# Editing a minibinder against a DUF4440 domain-containing protein

A phenylalanine on a target helix marks this site on a bacterial DUF4440 domain-containing protein, among strand isoleucines and loops bearing small or charged residues. The binder is a 66-residue minibinder. All structures and binding effects described here are computed predictions, and none has been measured.

Target sequence: MRNFGIKVLGIVSLTLGLTLSGCQSDLADTTGDTGTQAEVESLRAAALAYQEAASSKNAAAVVGMYDETAIMIPPNAAIVDEGLAGVEDYQFGFIVTPGVSLAFELVRAEVAASGDIGWTFAIGNITIEREGEEPGRDVVRDFHTWKKQSDGSWKIVVDMWNSGMPAG

Starting binder: MEYVVYEVPPSMVLVMKLLFGGEYVRVRQNGKRYRVYVDKEVVKYKLPKKQKDELKEYLVEEVVEE

Initially, binder helix 1 lies across target Y90, F94 and T97 and reaches I128, while binder strand 3 meets target A77 and A78. Each trial edits the best design so far and is compared with it. Only edits from an improving trial are carried forward.

## Helix 1 and the following loop

Trial 1, L18Q, weakens the modelled interaction. Binder L18 rests against target I126, I128, R137 and D138, whereas the glutamine variant cannot be placed reliably. A polar amide probably suits the isoleucine surface poorly.

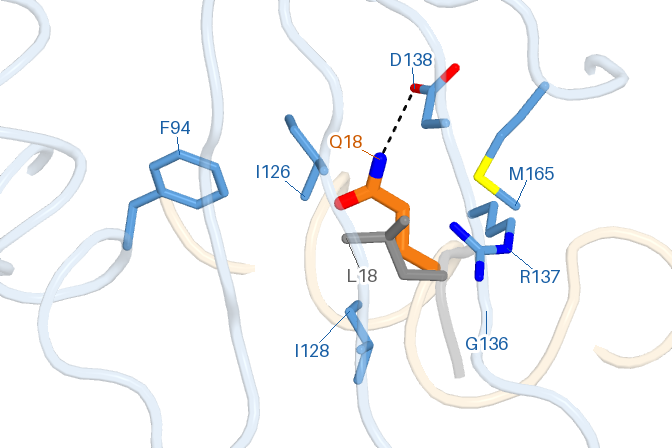
L18Q near target I126, I128, R137 and D138, with the old side chain gray, the new one orange and target residues blue. Each close-up shows one of several predicted models, with close polar atoms joined by dashes; the description keeps to bonds found in a majority of the models.

In trial 2, L19S+V27I, the predicted interaction gets weaker. Binder L19 contacts target I128 and hydrogen-bonds through its backbone to R130, while V27 on binder strand 2 grazes target N76. The variant has no dependable binding geometry. Losing leucine's nonpolar bulk is a plausible cause, though neither edit is tested alone.

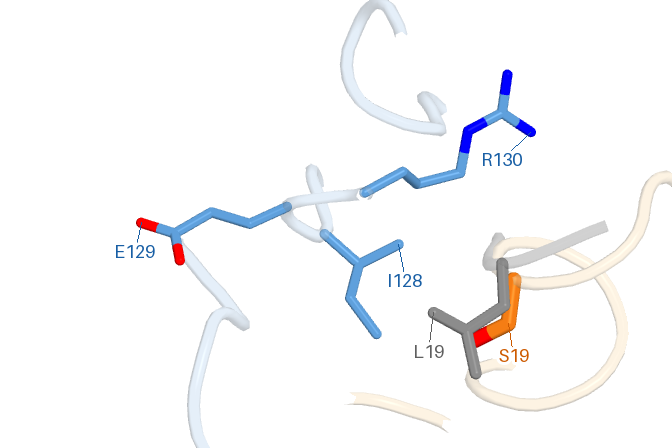
L19S beside target I128, E129 and R130.

Trial 3, K17Q+E66D, leaves the modelled interaction about the same. Glutamine lies against target M165 as lysine does, suggesting that this helix 1 contact needs no positive charge. The binder's terminal residue 66 makes no lasting contact in either form.

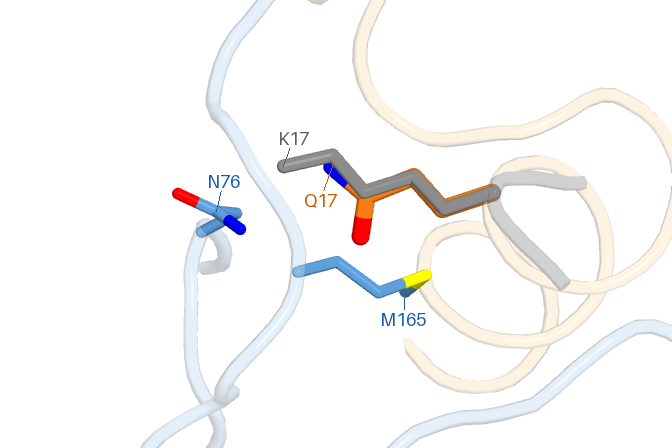
K17Q with target N76 and M165.

With G22S+K50V in trial 4, predicted strength holds steady. Binder loop residue 22 goes from skimming the target's tail to contacting M165 and hydrogen-bonding to the P166 backbone. Meanwhile, residue 50 in helix 3 loses its faint touch on target E131, and binder L18 leaves target I126. These changes may offset one another.

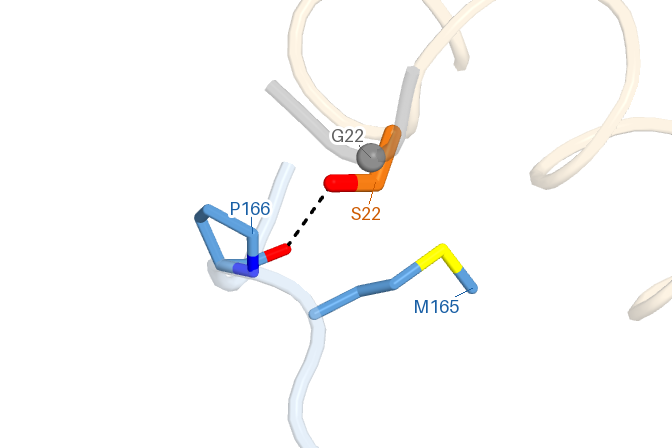
G22S next to target M165 and P166.

Trial 5, V13I+L19I, makes no appreciable difference to the modelled interaction. Binder I19 preserves the contact with target I128 and the backbone hydrogen bond to R130, so a similarly sized hydrocarbon seems acceptable. Binder residue 13 shifts its marginal contact from target N76 to A77, and binder K46 approaches the like-charged R130.

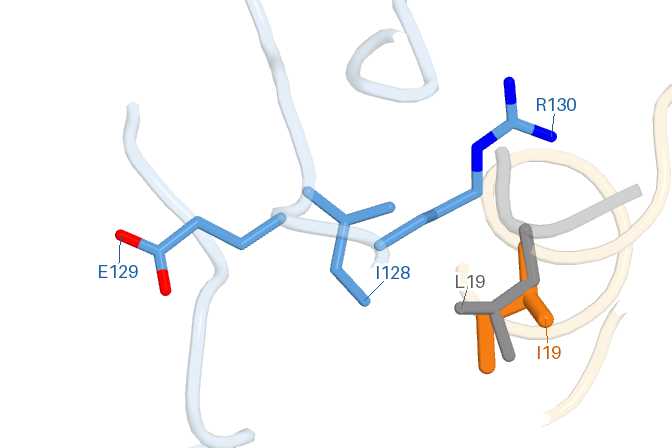
L19I beside target I128, E129 and R130.

## The binder's strands and the face of helix 1

Trial 6, Y34E, strengthens the modelled interaction and becomes the best design so far. On binder strand 3, tyrosine contacts target A77 and hydrogen-bonds to the A78 backbone. Glutamate does both and also lies against A78. Binder V13 settles onto A77, while binder Q51 loses its hydrogen bond to the target E129 backbone. A slimmer, flexible side chain may fit this alanine loop better than a ring.

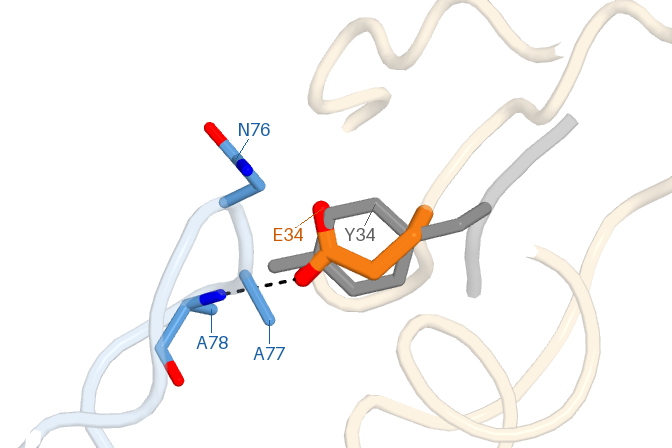
Y34E with target N76, A77 and A78.

In trial 7, P10W+K17Q, the predicted interaction weakens. In helix 1, tryptophan keeps proline's contact with target Y90, reaches V80 and hydrogen-bonds to D89, while binder residue 17 stays on target M165. At target A78, binder Q29 gains packing and E34 loses it. Trial 3 makes K17Q the less likely cause, so tryptophan's bulk may unsettle the fit despite its added contacts.

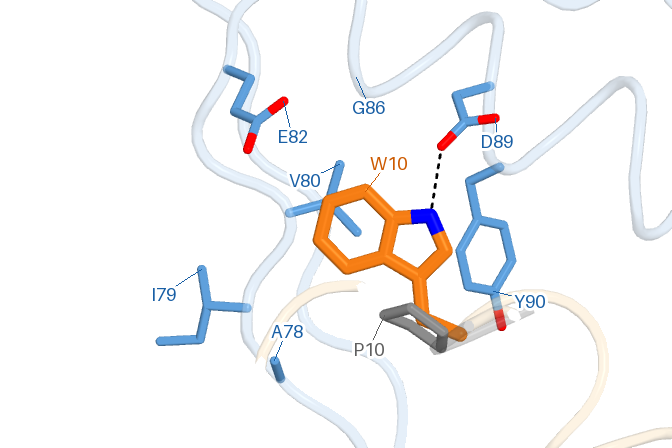
P10W among target V80, D89 and Y90.

Trial 8, R26P, gives a weaker modelled interaction. Arginine on binder strand 2 contacts target G168, and proline does not. The backbone hydrogen bond between binder G22 and G168 also disappears, although binder Y24 now meets G168 and binder K32 forms a salt bridge with target D81. Proline lacks a backbone amide hydrogen and may distort the strand.

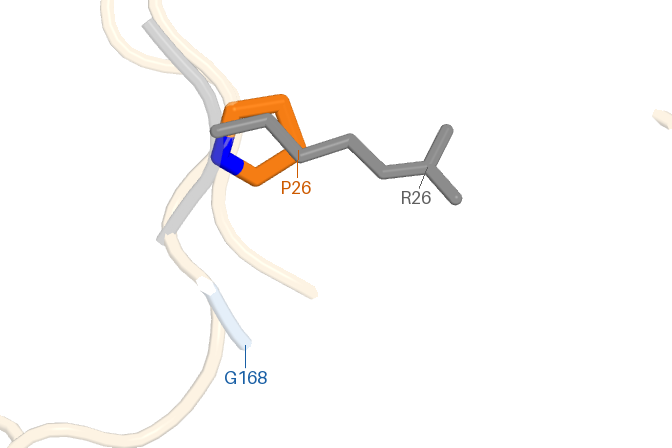
R26P near target G168.

After V15L in trial 9, the predicted interaction is essentially unchanged. Leucine occupies valine's place against target F94 and T97, so this helix 1 position appears to accept a larger aliphatic group. Elsewhere, binder L18 gains target M165 and binder E34 loses its packing against target A78.

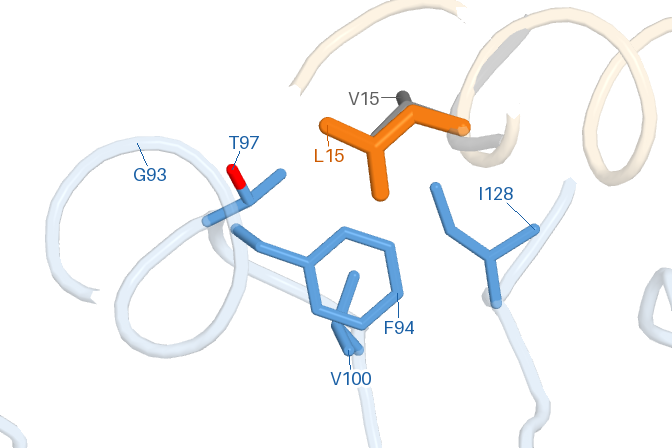
V15L facing target F94, T97 and V100.

Trial 10, S11I+R26S, makes the modelled interaction weaker. Binder residue 11 keeps target Y90 but trades G93 for F94, which binder V15 no longer contacts. Serine at binder position 26 only brushes target G168. Crowding in helix 1, the loss of arginine's reach, or both could be responsible.

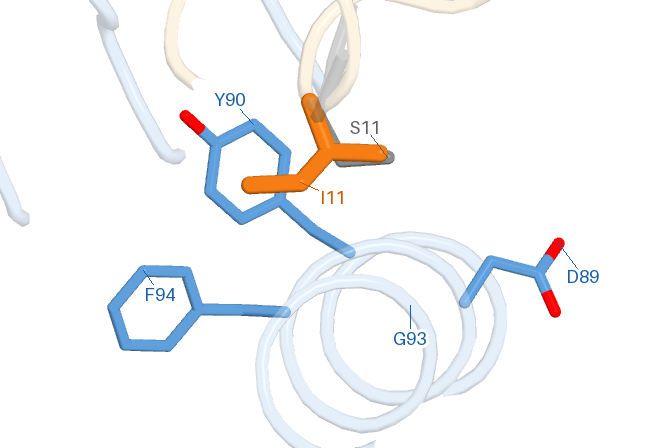
S11I alongside target Y90, G93 and F94.

For V15I+L18I, trial 11, predicted strength stays level. Both isoleucines retain the earlier contacts, with binder I15 adding target I128 and binder I18 adding target G136. The backbone hydrogen bond from binder G22 to target G168 is lost. Hydrophobic character seems to matter more here than the exact branching.

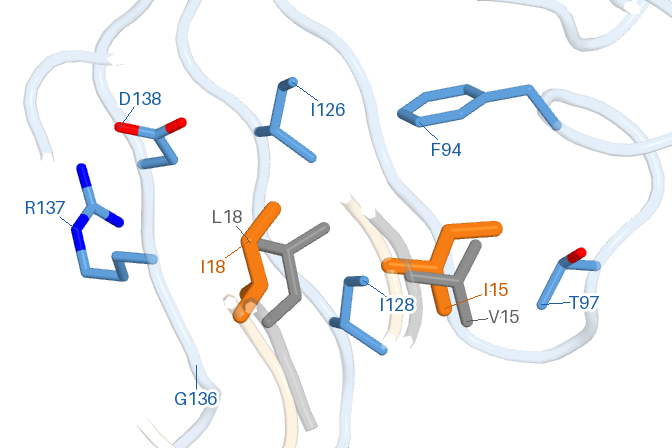
V15I+L18I with target F94, T97, I126, I128 and G136.

## Strand 2 and the target's loops

Trial 12, E23S+V25P, weakens the predicted interaction. Binder loop residue 23 and strand residue 25 give up their slight contacts with the target's tail. Target G168 also loses its contacts with binder G22 and R26, and binder V13 leaves target N76. Proline may disturb strand 2, but its effect is not separated from that of E23S.

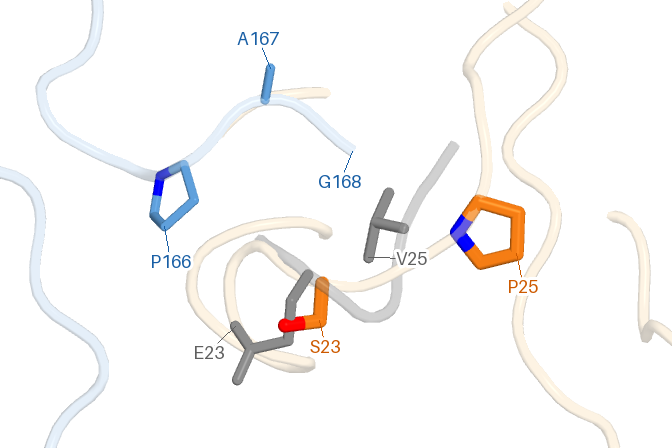
E23S+V25P near target P166, A167 and G168.

With V25S+Q29E in trial 13, the modelled interaction becomes much weaker. These strand 2 residues originally just skim target G168 and A78, respectively, and the variant has no trustworthy placement. Such light contacts do not explain the loss. Valine may support the binder's fold, or glutamate may be unwelcome near the target loop carrying D81 and E82.

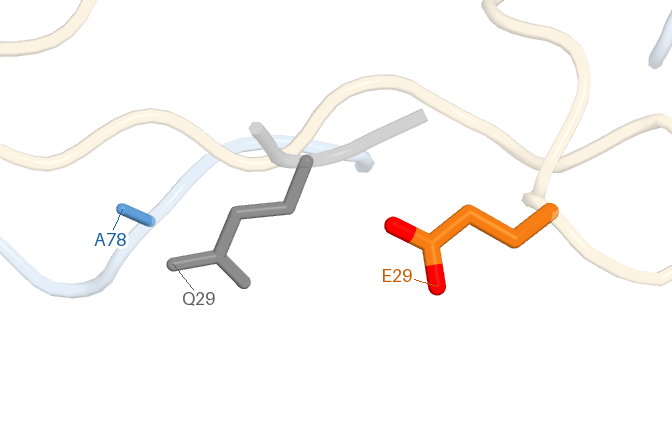
Q29E near target A78, with the variant laid onto the earlier design's pose.

Trial 14, L18S+Q29I, sharply weakens the predicted interaction. Binder L18 sits on the target strands around I126 and I128, and binder Q29 grazes target A78; the variant's position is uncertain. Together with L18Q, this suggests that position 18 needs a nonpolar side chain, although Q29I may contribute.

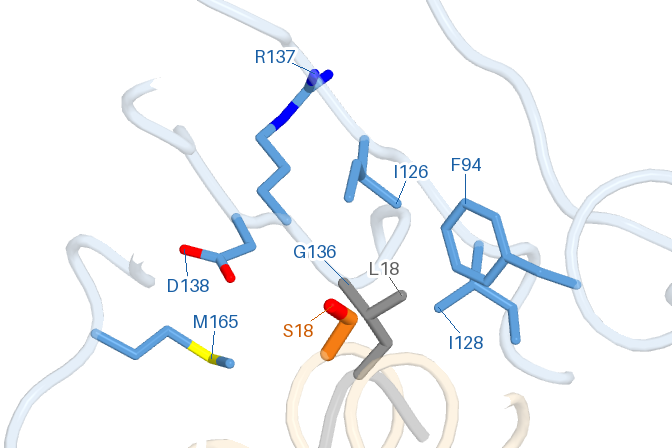
L18S among target F94, I126, I128, R137 and D138.

## Helix 1, strand 3 and the interface rim

In trial 15, V15I+E34M, the modelled interaction gets much stronger, and both edits enter the best design so far. Binder I15 stays on target F94 and T97. Binder M34 keeps the packing against target A77 and A78 but gives up the hydrogen bond. Binder L18, Q29 and K32 gain contacts with target M165, A78 and E82, respectively, while binder V13, L18 and R26 lose N76, I126 and G168. Flexible, nonpolar methionine plausibly suits the alanines. The neutral trial 11, which includes V15I, also points toward E34M, but no variant isolates it.

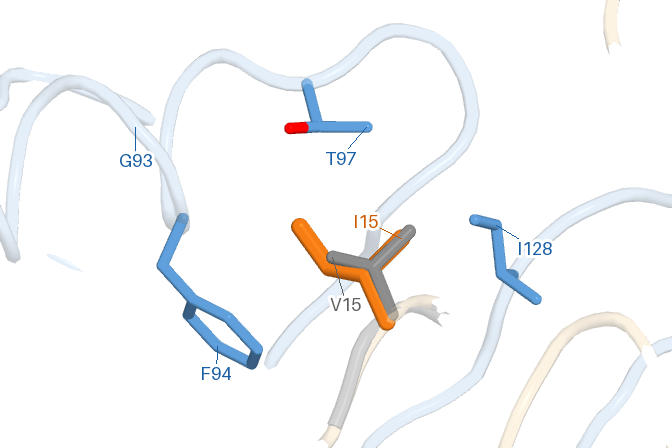
V15I facing target G93, F94, T97 and I128.

Trial 16, Y24N+R35Y, has little effect on predicted strength. Neither binder position, one in a loop and one on strand 3, engages the target consistently before or after. Binder K32 switches its salt bridge from target E82 to D81, and binder K17 gains a hydrogen bond to the target P166 backbone, apparently without net benefit.

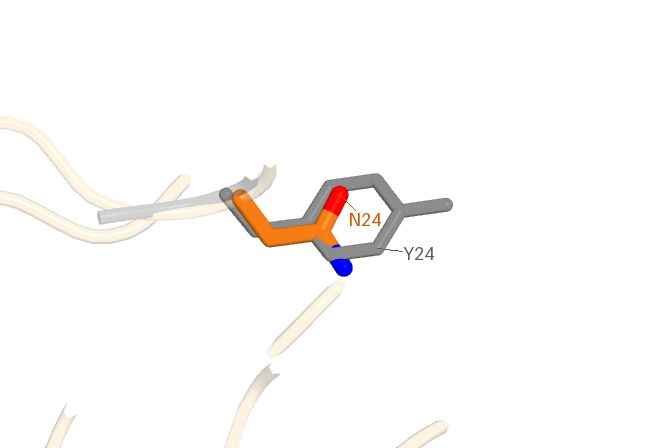
Y24N, with no target residue close enough to be drawn.

M12Q+E54L, in trial 17, yields a stronger modelled interaction, and the pair is carried forward. In helix 1, M12 has no persistent contact, whereas glutamine hydrogen-bonds to the target G93 backbone. Residue 54 in helix 3 remains without a steady partner. Binder R26, K32 and K50 pick up target G168, D81 and P98, respectively, while binder Q51 loses a hydrogen bond to target E129. The Q12 bond is a plausible explanation, but L54 could help indirectly by adjusting helix 3.

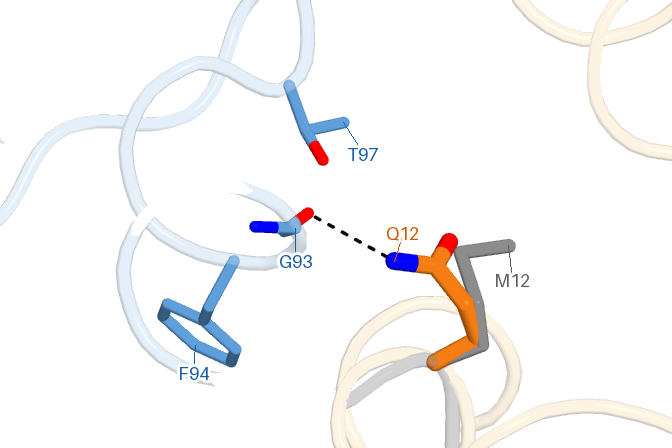
M12Q beside target G93, F94 and T97.

Trial 18, M34F+K46H, leaves the predicted interaction far weaker. Phenylalanine still meets target A77 and A78, but binder V13 and Q29 lose those alanines, and binder K32 loses its salt bridge to target D81. New contacts, including binder loop residue H46 with target E133 and binder Q12 with target T97, do not compensate. A rigid ring may hold the target loop away, consistent with the gain on replacing Y34, though K46H cannot be excluded.

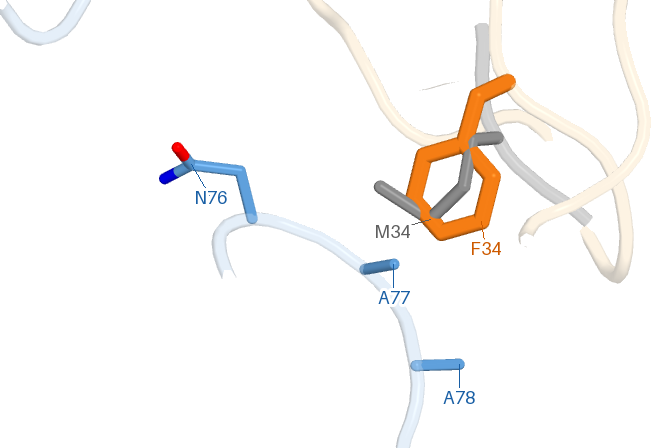
M34F with target N76, A77 and A78.

In trial 19, P10A, the modelled interaction is about as strong as before, and the edit is not kept. Alanine retains target Y90 but no longer reaches V80, and binder K32 loses its salt bridge with target E82. Neither lost contact appears essential.

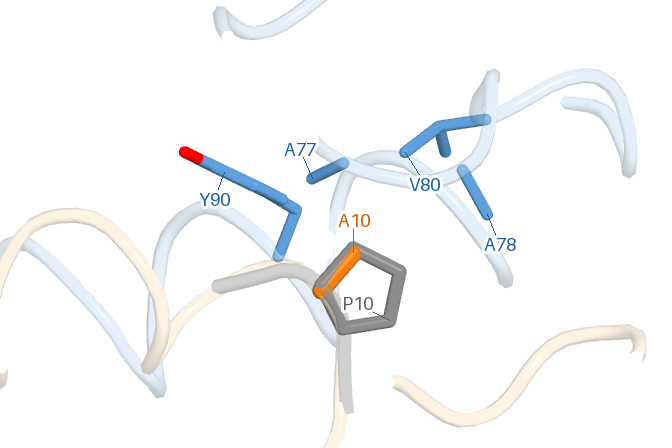
P10A near target V80 and Y90.

## The assembled interface

The overall best design comes from trial 17 and carries M12Q+V15I+Y34M+E54L relative to the start. Its modelled interaction is much stronger than the starting binder's, and its interface is predicted with confidence.

Final binder: MEYVVYEVPPSQVLIMKLLFGGEYVRVRQNGKRMRVYVDKEVVKYKLPKKQKDLLKEYLVEEVVEE

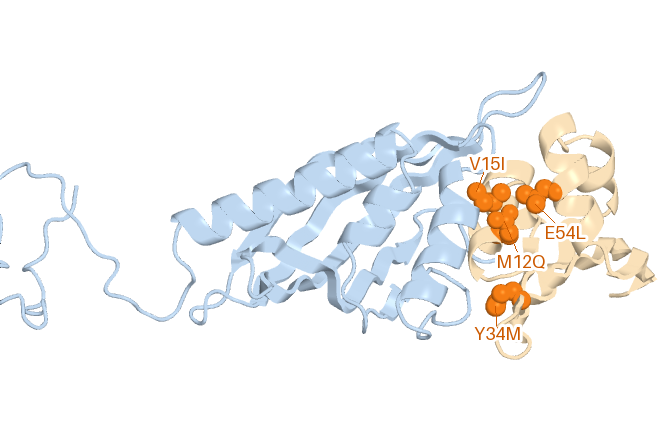
The final complex, with the target pale blue, the binder pale orange and side chains that differ from the start as orange spheres.

The predictions favor an aliphatic face on binder helix 1, with L14 and I15 against target F94, and L18 and L19 against target I128. Exchanges among similar hydrocarbons are tolerated at 15, 18 and 19, whereas variants with polar residues at 18 or 19 fare worse. Near target Y90, the models favor compact binder residues: proline or alanine at 10 and, less certainly, serine at 11. Glutamine at 12 adds a hydrogen bond to the target backbone, though its benefit is seen only together with E54L.

At target A77 and A78, the predictions favor a flexible, unbranched side chain at binder position 34, with methionine alongside I15 doing best. Nearby, binder K32 complements the acidic target D81 and E82. The models argue against aromatic rings at 34, great bulk at 10 and proline in strand 2, and for keeping binder V25 and R26, although several of these lessons rest on paired edits.